# Changes to a minibinder against a Barnesiella T9SS sorting domain-containing protein

The target was a T9SS type A sorting domain-containing protein from unclassified Barnesiella.

Target sequence: MTTPIAELEVYGKDGTAIDEITVSRVLVAPNPVNQGQKMAVAADQAESIEIYSMQGALVKAERAEETITFVSTDDLTPGIYFMVVKGADYTETVKVIVK

Starting binder sequence: DHRELREAFREYAESRSPESLRRLRRLLRRNGPRFRRIFRRFAEEMYPDLDFDFDSDEALNYILAADPQTVRVLFLALQ

Modelled complex:
Amino acid sequence: MTTPIAELEVYGKDGTAIDEITVSRVLVAPNPVNQGQKMAVAADQAESIEIYSMQGALVKAERAEETITFVSTDDLTPGIYFMVVKGADYTETVKVIVK
Amino acid sequence: DHRELREAFREYAESRSPESLRRLRRLLRRNGPRFRRIFRRFAEEMYPDLDFDFDSDEALNYILAADPQTVRVLFLALQ
């Protein structure tokens, strides 16, 4: 009989919640978002924000602002979308839900 | 520095206590003009029908408490 023993030695940095926030380059709120409300997109030095439908069609594109960009959902039908945020050294995709 | 502000955001996100909110507010105001610009823009875009006094603690309390992700979004924007 063998019981696996998992020993997890965690060498966390001071301020572990900070590490969680720092790793995330892009945050979107609210998500889900009610159609007609805006999404607040916080992103580290982003250059562009693009929104694609589930079928892969580009349905919205905006230049990103330095720290926070507000994106309207007035022209997005309810559904699941993929927001692609690009900066100079990263691309991050966030699933967003318009209700 | 960023470390103290990160700790304050985490503490408030976890506890949601009045004490942690007061500490977070104090540290946010020390960021002065940058925080004021970002917070004002957020409030105007997300709450266009509300007439906020942006210098009041009540406005900050209301907006920071309204949505769980607001704290995280504002923290990232202040980076």
């Amino acid at each position: 009989m063998t019981t696996p023993i998992a020993e997890l030695e965690v060498y966390g940095k001071d301020g572990t919640a900070i590490d969680e926030i720092t790793v995330s380059r892009v945050l979107v709120a609210p998500n889900p978002v009610n159609q007609g409300q805006k999404m607040a997109v916080a992103a580290d030095q982003a250059e562009s924000i693009e929104i694609y439908s589930m079928q892969g069609a580009l349905v919205k594109a905006e230049r990103a602002e330095e720290t926070i960009t507000f994106v309207s959902t007035d022209d997005l039908t309810p559904g699941i979308y993929f927001m692609v945020v690009k900066g100079a050294d990263y691309t991050e995709t966030v699933k967003v839900i318009v209700k | 520095d960023h470390r103290e502000l990160r700790e304050a955001f985490r503490e408030y996100a976890e506890s949601r206590s009045p004490e942690s909110l007061r500490r977070l507010r104090r540290l946010l105001r020390r960021n002065g003009p940058r925080f004021r610009r970002i917070f004002r823009r957020f409030a105007e875009e997300m709450y266009p029908d509300l007439d906020f006094d942006f210098d009041s603690d009540e406005a900050l309390n209301y907006i920071l408490a309204a949505d769980p992700q607001t704290v995280r979004v504002l923290f990232l924007a202040l980076q």

All structures were computed models, and all binding outcomes were predictions drawn from them rather than measurements.

## Trial 1

The binder received Arg10Phe in helix 1, with Arg72Tyr and Ala77Phe in helix 5. Arg10 had grazed target Gly15 and Thr16, Arg72 had brushed Glu20, Ile21 and Leu27, and Ala77 had rested on Ile68. For predicted binding, the combination was highly detrimental. No reliable complex emerged. Phenylalanine may have been too bulky beside target Ile68, but no change was isolated.

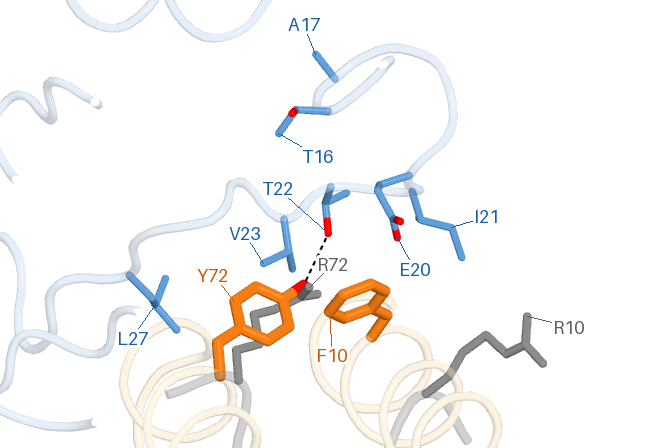
Arg10Phe and Arg72Tyr near target Thr16, Ile21 and Leu27, with old side chains gray, new ones orange and target residues blue. Here and below, any dashes link polar atoms that lie close in one sampled model; only those that persist from model to model count as bonds in the text.

## Trial 2

Glu44Arg altered a helix 3 residue without steady target contact, and Val73Ile a helix 5 residue lying against target Leu27 and Ala29. Predicted affinity improved, and both changes were kept. Arg44 remained uninvolved, while Ile73 additionally reached target Ala40, Ala42 and Ile68. The binder shifted, its Gln69 meeting target Ala29 and its Leu76 leaving Val26. Isoleucine's extra carbon plausibly covered more of these nonpolar strands.

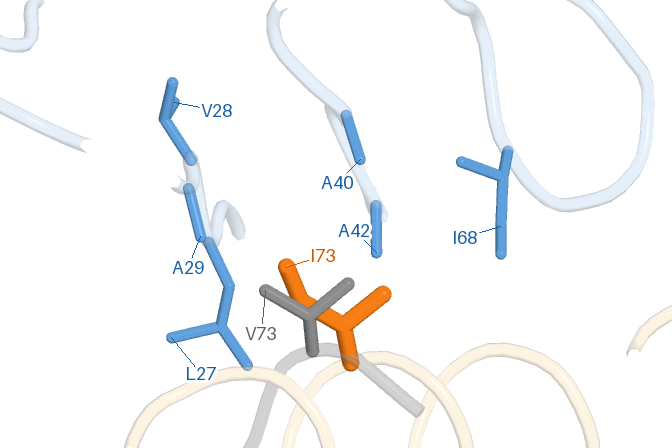
Val73Ile among target Leu27, Ala29, Ala40, Ala42 and Ile68.

## Trial 3

Glu45Arg and Gln69Asn followed. Glu45, in helix 3, had formed a salt bridge with target Lys38 and leaned on Phe70; Gln69, in helix 5, had touched Ala29. The pair was predicted to weaken binding and was discarded. Arg45 retained only target Phe70, and binder Arg41 lost Glu65 and Phe70. New hydrogen bonds from binder Asn69 and Asp67 to the target backbone at Val28 and Asn31, respectively, apparently did not compensate. A positive charge facing Lys38 was a likely liability.

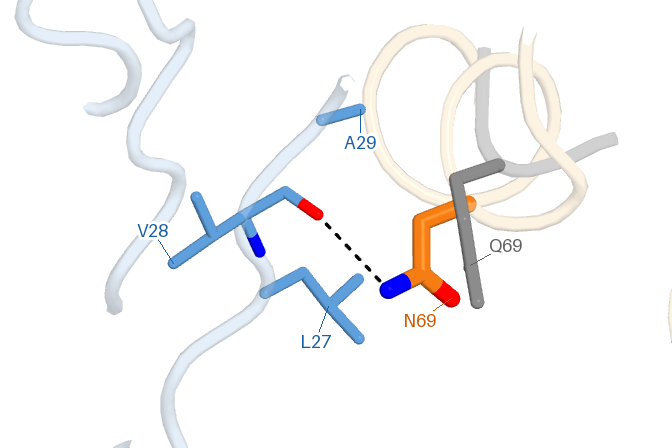
Gln69Asn beside target Leu27, Val28 and Ala29.

## Trial 4

Arg41Pro and Phe42His in helix 3 accompanied Gln69Ser. Arg41 had contacted target Glu65 and Phe70, Phe42 had covered Ala40 and Phe70, and Gln69 had met Ala29. The model estimated that binding was greatly diminished. It could not place the binder with confidence. Proline removes the charge and can disrupt a helix, while histidine is more polar than phenylalanine; either could have contributed.

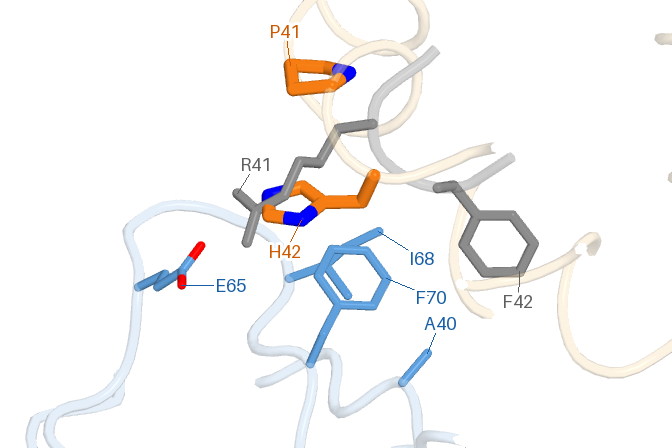
Arg41Pro and Phe42His, overlaid on the earlier pose, near target Ala40, Glu65 and Phe70.

## Trial 5

Asp49Gly altered a loop residue with no lasting target contact. Ile73Val shortened the side chain spanning target Leu27, Ala29, Ala40, Ala42 and Ile68. Placed in the best design so far, they shifted predicted binding unfavorably. Val73 gained target Val28 but lost Ala40 and Ile68, while binder Arg72 picked up Ile21. This agreed with trial 2 in favoring isoleucine, although glycine might also have loosened the loop.

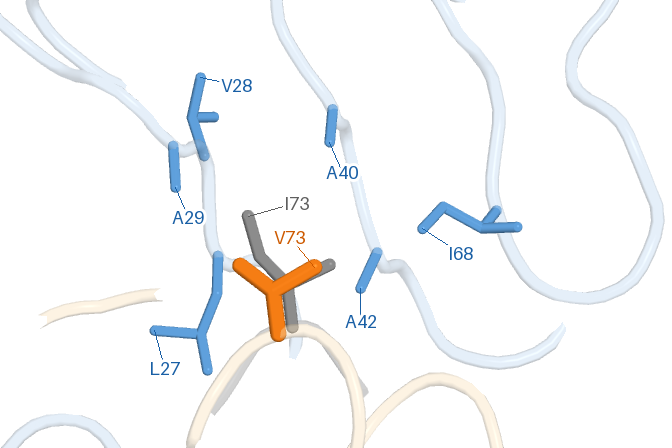
Ile73Val near target Leu27, Ala40 and Ile68, with the old binder overlaid on the new pose.

## Trial 6

Gln69Val and Ile73Leu altered the helix 5 residues over target Ala29 and the surrounding nonpolar patch. For modelled binding, the pair was detrimental. Val69 only skimmed target Val28 and Ala29, whereas Leu73 kept all of isoleucine's partners and added Val28. The contacts did not clearly explain the decline; side-chain shape may have mattered.

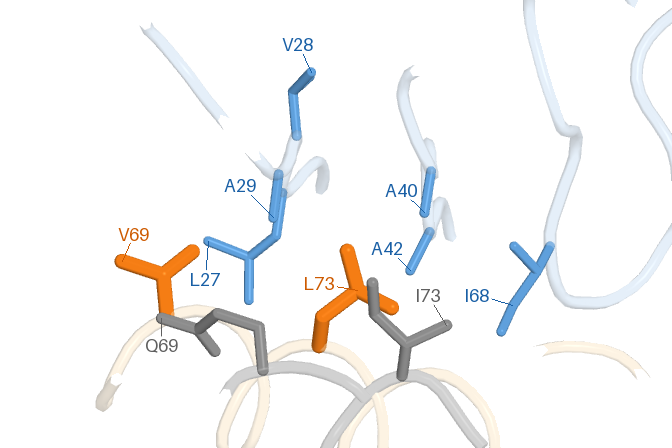
Gln69Val and Ile73Leu near target Val28, Ala29, Ala40 and Ile68.

## Trial 7

Helix 5 received Arg72Tyr, Leu74Ala and Leu76Phe. Arg72 had lain against target Leu27, Leu74 had grazed Ile68, and Leu76 had touched Leu27 and Ala42. Predicted affinity was sharply reduced. No dependable binding arrangement was found. The added rings may have crowded target Leu27, or the smaller Ala74 may have destabilized the binder.

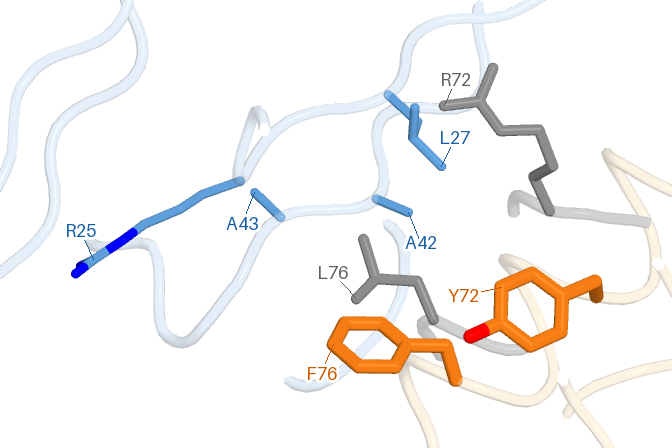
Arg72Tyr and Leu76Phe, overlaid on the earlier pose, near target Leu27 and Ala42.

## Trial 8

Glu45Leu was combined with Arg72Tyr. Glu45 had engaged target Lys38 and Phe70, and Arg72 had contacted Leu27. These changes were predicted to weaken binding severely. The binder's position was left uncertain. Leucine cannot form the salt bridge to Lys38, but Arg72Tyr was equally suspect: every variant carrying it had fared very poorly, always alongside other changes.

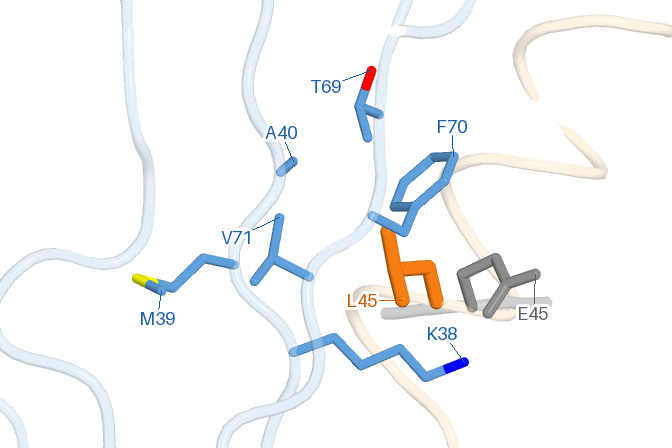
Glu45Leu, overlaid on the earlier pose, near target Lys38 and Phe70.

## Trial 9

His2Arg, Leu27Ala and Thr70Ile altered binder helices 1, 2 and 5, at positions without steady target contact. The model estimated that they boosted binding, and all were carried forward. Of the new residues, only Ile70 approached the target, brushing Ala29. In the shifted pose, binder Arg41 exchanged Glu65 for Glu66, Leu76 gained Ala43 and Thr67, and Gln69 eased off Ala29. The benefit may have come from this repositioning, whose cause was not isolated.

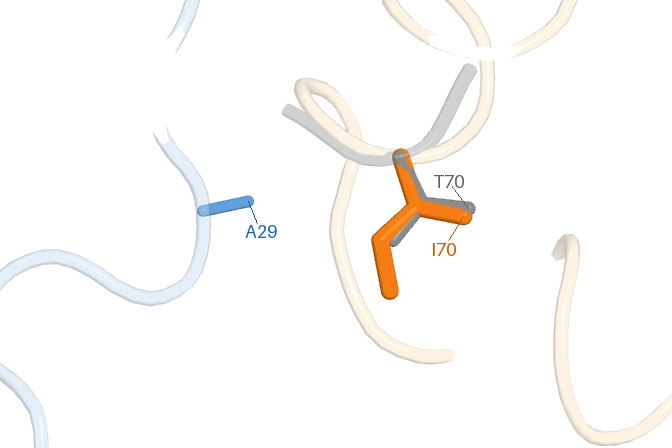
Thr70Ile beside target Ala29, with the old binder overlaid on the new pose.

## Trial 10

Glu14Tyr altered a helix 1 residue with no regular target partner, and Ala77Gln one seated against target Thr67 and Ile68. In the best design so far, they moved predicted binding very unfavorably. Tyr14 reached target Tyr11, but Gln77 kept only Ile68, and binder Leu76 lost Ala42, Ala43 and Thr67. The longer side chain at 77 probably pushed this end of helix 5 away.

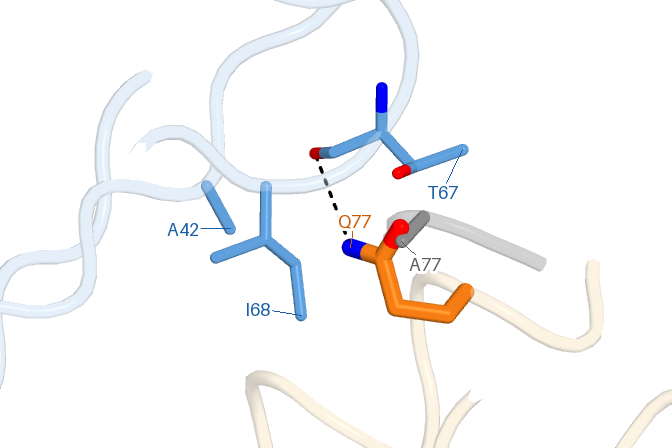
Ala77Gln near target Ala42, Thr67 and Ile68.

## Trial 11

The changes were Leu28Ala, Asp67Ser and Ile73Phe. Leu28, in helix 2, had lacked steady target contact, loop residue Asp67 had skimmed target Ala29 and Pro30, and Ile73 had covered the nonpolar patch. For predicted binding, the set was strongly detrimental. No credible complex was obtained. A rigid ring may not have fitted where isoleucine did, though the other changes could have disturbed the fold.

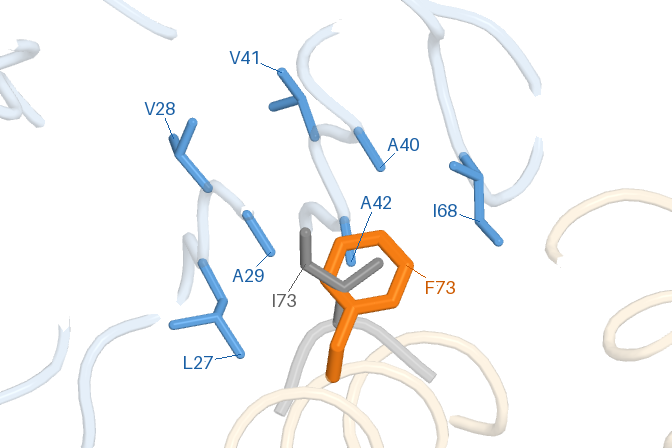
Ile73Phe among target Leu27, Ala29, Ala40 and Ile68.

## Trial 12

Arg41Tyr and Arg72Met each removed a positive charge. Arg41 had paired with target Glu66 and leaned on Phe70, while Arg72 had lightly touched Glu9 and Leu27. Computed affinity fell steeply. The model settled on no trustworthy pose. Both arginines had been near target glutamates, so lost charge attraction was a plausible cause.

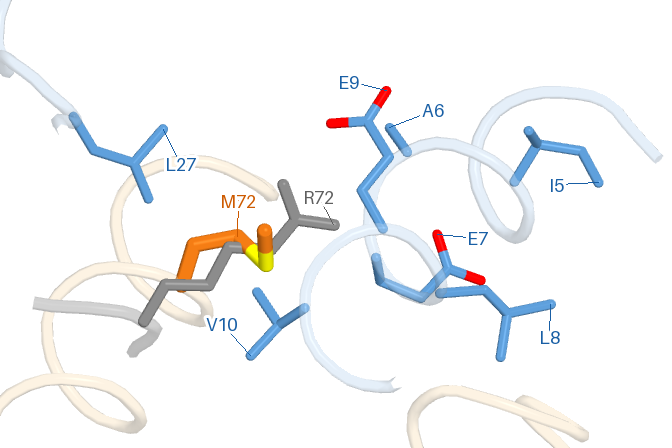
Arg72Met near target Glu9 and Leu27.

## Trial 13

Glu14Asn, Ile73Val and Ala77Ile came next. Glu14 had no steady partner, Ile73 spanned the target's nonpolar patch, and Ala77 met Thr67 and Ile68. Together they were predicted to weaken binding greatly. Asn14 stayed uninvolved, Val73 merely grazed the patch, Ile77 lost Thr67, and binder Leu76 lost Ala43 and Thr67. Binder Arg41 returned to target Glu65, while Phe42 gained Ile68 and Arg72 gained Ile21. Shrinking position 73 while enlarging 77 probably unseated helix 5.

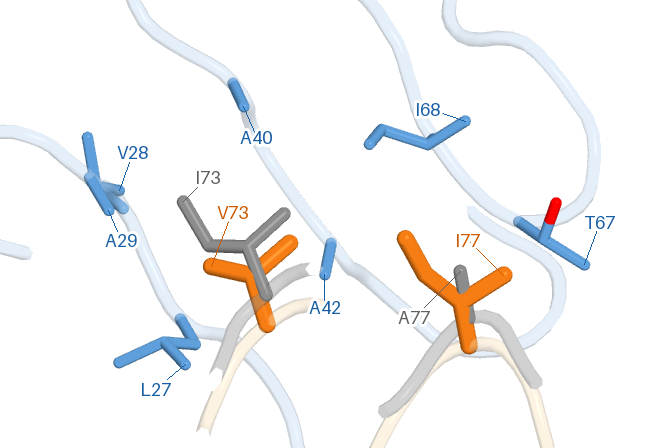
Ile73Val and Ala77Ile near target Leu27, Ala42, Thr67 and Ile68.

## Trial 14

Gln69Pro and Ile73Gln both fell in helix 5. Gln69 had brushed target Leu27, Val28 and Ala29, and Ile73 had pressed against these as well as Ala40, Ala42 and Ile68. The model estimated a large loss of binding. It gave no convincing placement. A polar amide likely suited this hydrophobic surface poorly, and proline may have altered the backbone.

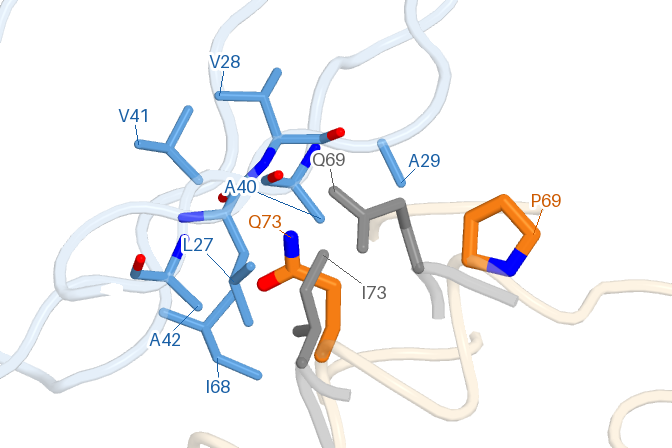
Gln69Pro and Ile73Gln, overlaid on the earlier pose, near target Leu27, Ala29 and Ile68.

## Trial 15

Glu4Ala in helix 1 and Leu50Arg in a loop altered residues without persistent target contact. Introduced into the best design so far, they shifted predicted binding favorably and were retained. The pose moved, but neither new residue engaged the target, so contacts did not explain the gain. The more positive net charge might have suited this acidic target.

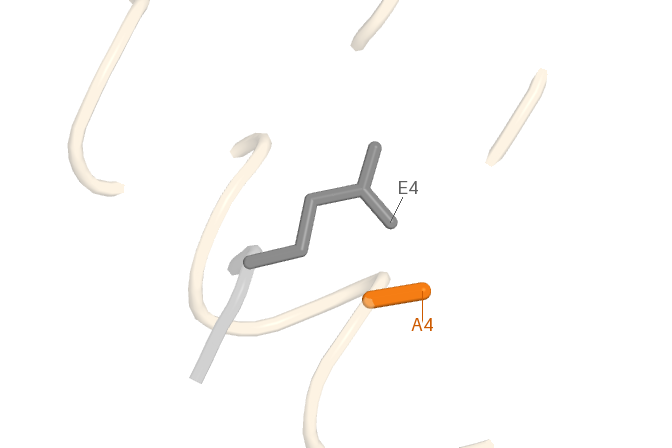
Glu4Ala, with no target residue close enough to be drawn.

## Trial 16

Arg10Gln and Ala13Ser altered helix 1 residues lacking steady target contact, while Arg72Lys altered one lying on target Ile21 and Leu27. For predicted binding, the set was about neutral, and it was not adopted. Gln10 grazed target Thr16, Ser13 stayed uninvolved, Lys72 retained only Leu27, and binder Ala77 lost Thr67. Lysine probably sufficed because it preserved a long, positively charged side chain.

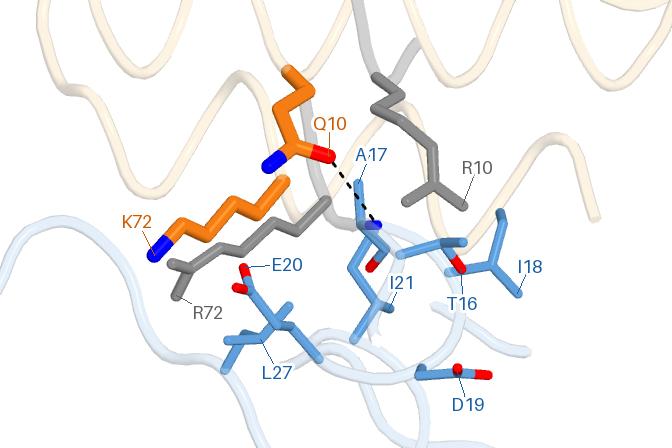
Arg10Gln and Arg72Lys near target Thr16, Ile21 and Leu27.

## Trial 17

Asn31Ala altered a helix 2 residue with no stable target contact, and Phe75Asn a helix 5 residue resting on target Ile21. Predicted affinity rose, and both changes were kept. Neither new residue engaged the target, but binder Ile73 picked up Val28. The Ile21 contact thus appeared dispensable. Removing the ring may have let helix 5 settle, or alanine may have stabilized helix 2.

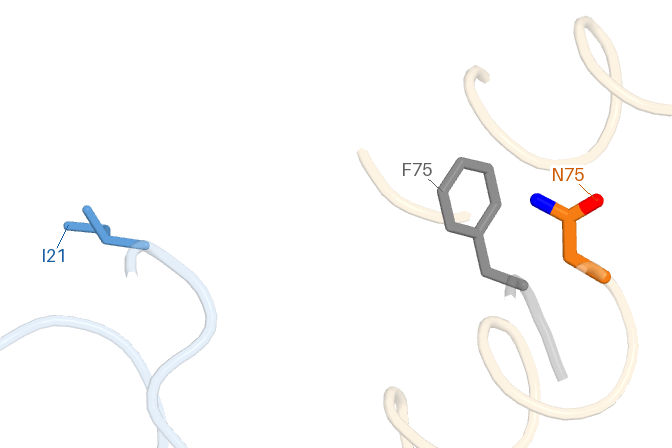
Phe75Asn near target Ile21.

## Trial 18

Arg41Ile, Glu45Thr and Leu76Tyr were combined. Arg41 and Glu45 had formed salt bridges with target Glu66 and Lys38, respectively, and Leu76 had contacted Ala42, Ala43 and Thr67. The changes were predicted to weaken binding and were dropped. Ile41 and Thr45 still touched target Phe70, and Thr45 also Lys38, but both salt bridges vanished. Tyr76 added target Ile5 and Asp44 and a hydrogen bond to the Ala43 backbone, while binder Ala77 lost Thr67. The lost charge pairs may have outweighed these additions.

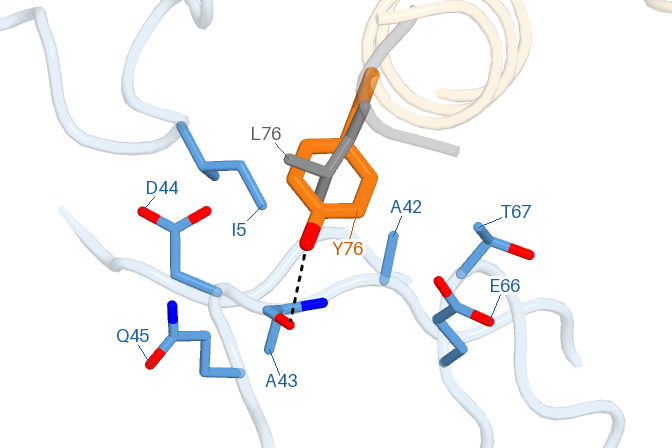
Leu76Tyr near target Ile5, Ala42, Ala43, Asp44 and Thr67.

## Final design and target preferences

The best design came from trial 17 and carried the changes from trials 2, 9, 15 and 17. Its interface was modelled confidently, and its predicted binding was far better than that of the starting design.

Final binder sequence: DRRALREAFREYAESRSPESLRRLRRALRRAGPRFRRIFRRFAREMYPDRDFDFDSDEALNYILAADPQIVRILNLALQ

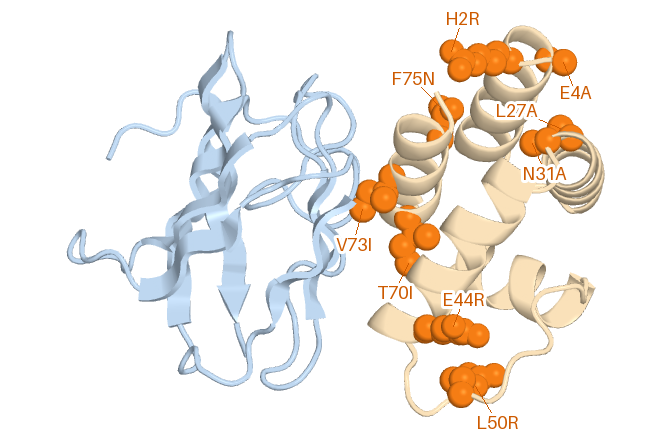
The final complex, with the target pale blue, the binder pale orange and side chains differing from the start as orange spheres.

The predictions favored a binder that covered the target's nonpolar strands with helices 3 and 5. On helix 5, they preferred isoleucine at 73, spanning target Leu27, Val28, Ala29, Ala40, Ala42 and Ile68. Around it, they favored a long, positive side chain at 72 over target Leu27, leucine at 76 against Ala42, Ala43 and Thr67, and a small alanine at 77 against Thr67 and Ile68. On helix 3, hydrophobic Phe42 and Met46 covered target Ala40 and Phe70, although Met46 was never varied. Beside them, the predictions favored a positive residue at 41 for target Glu66 and a negative one at 45 for Lys38.

Because changes always came in groups, individual preferences remained inferences. The predictions argued against removing either salt bridge, enlarging Ala77, replacing Ile73, introducing aromatic rings at 72 or 76, and placing proline in the interface helices.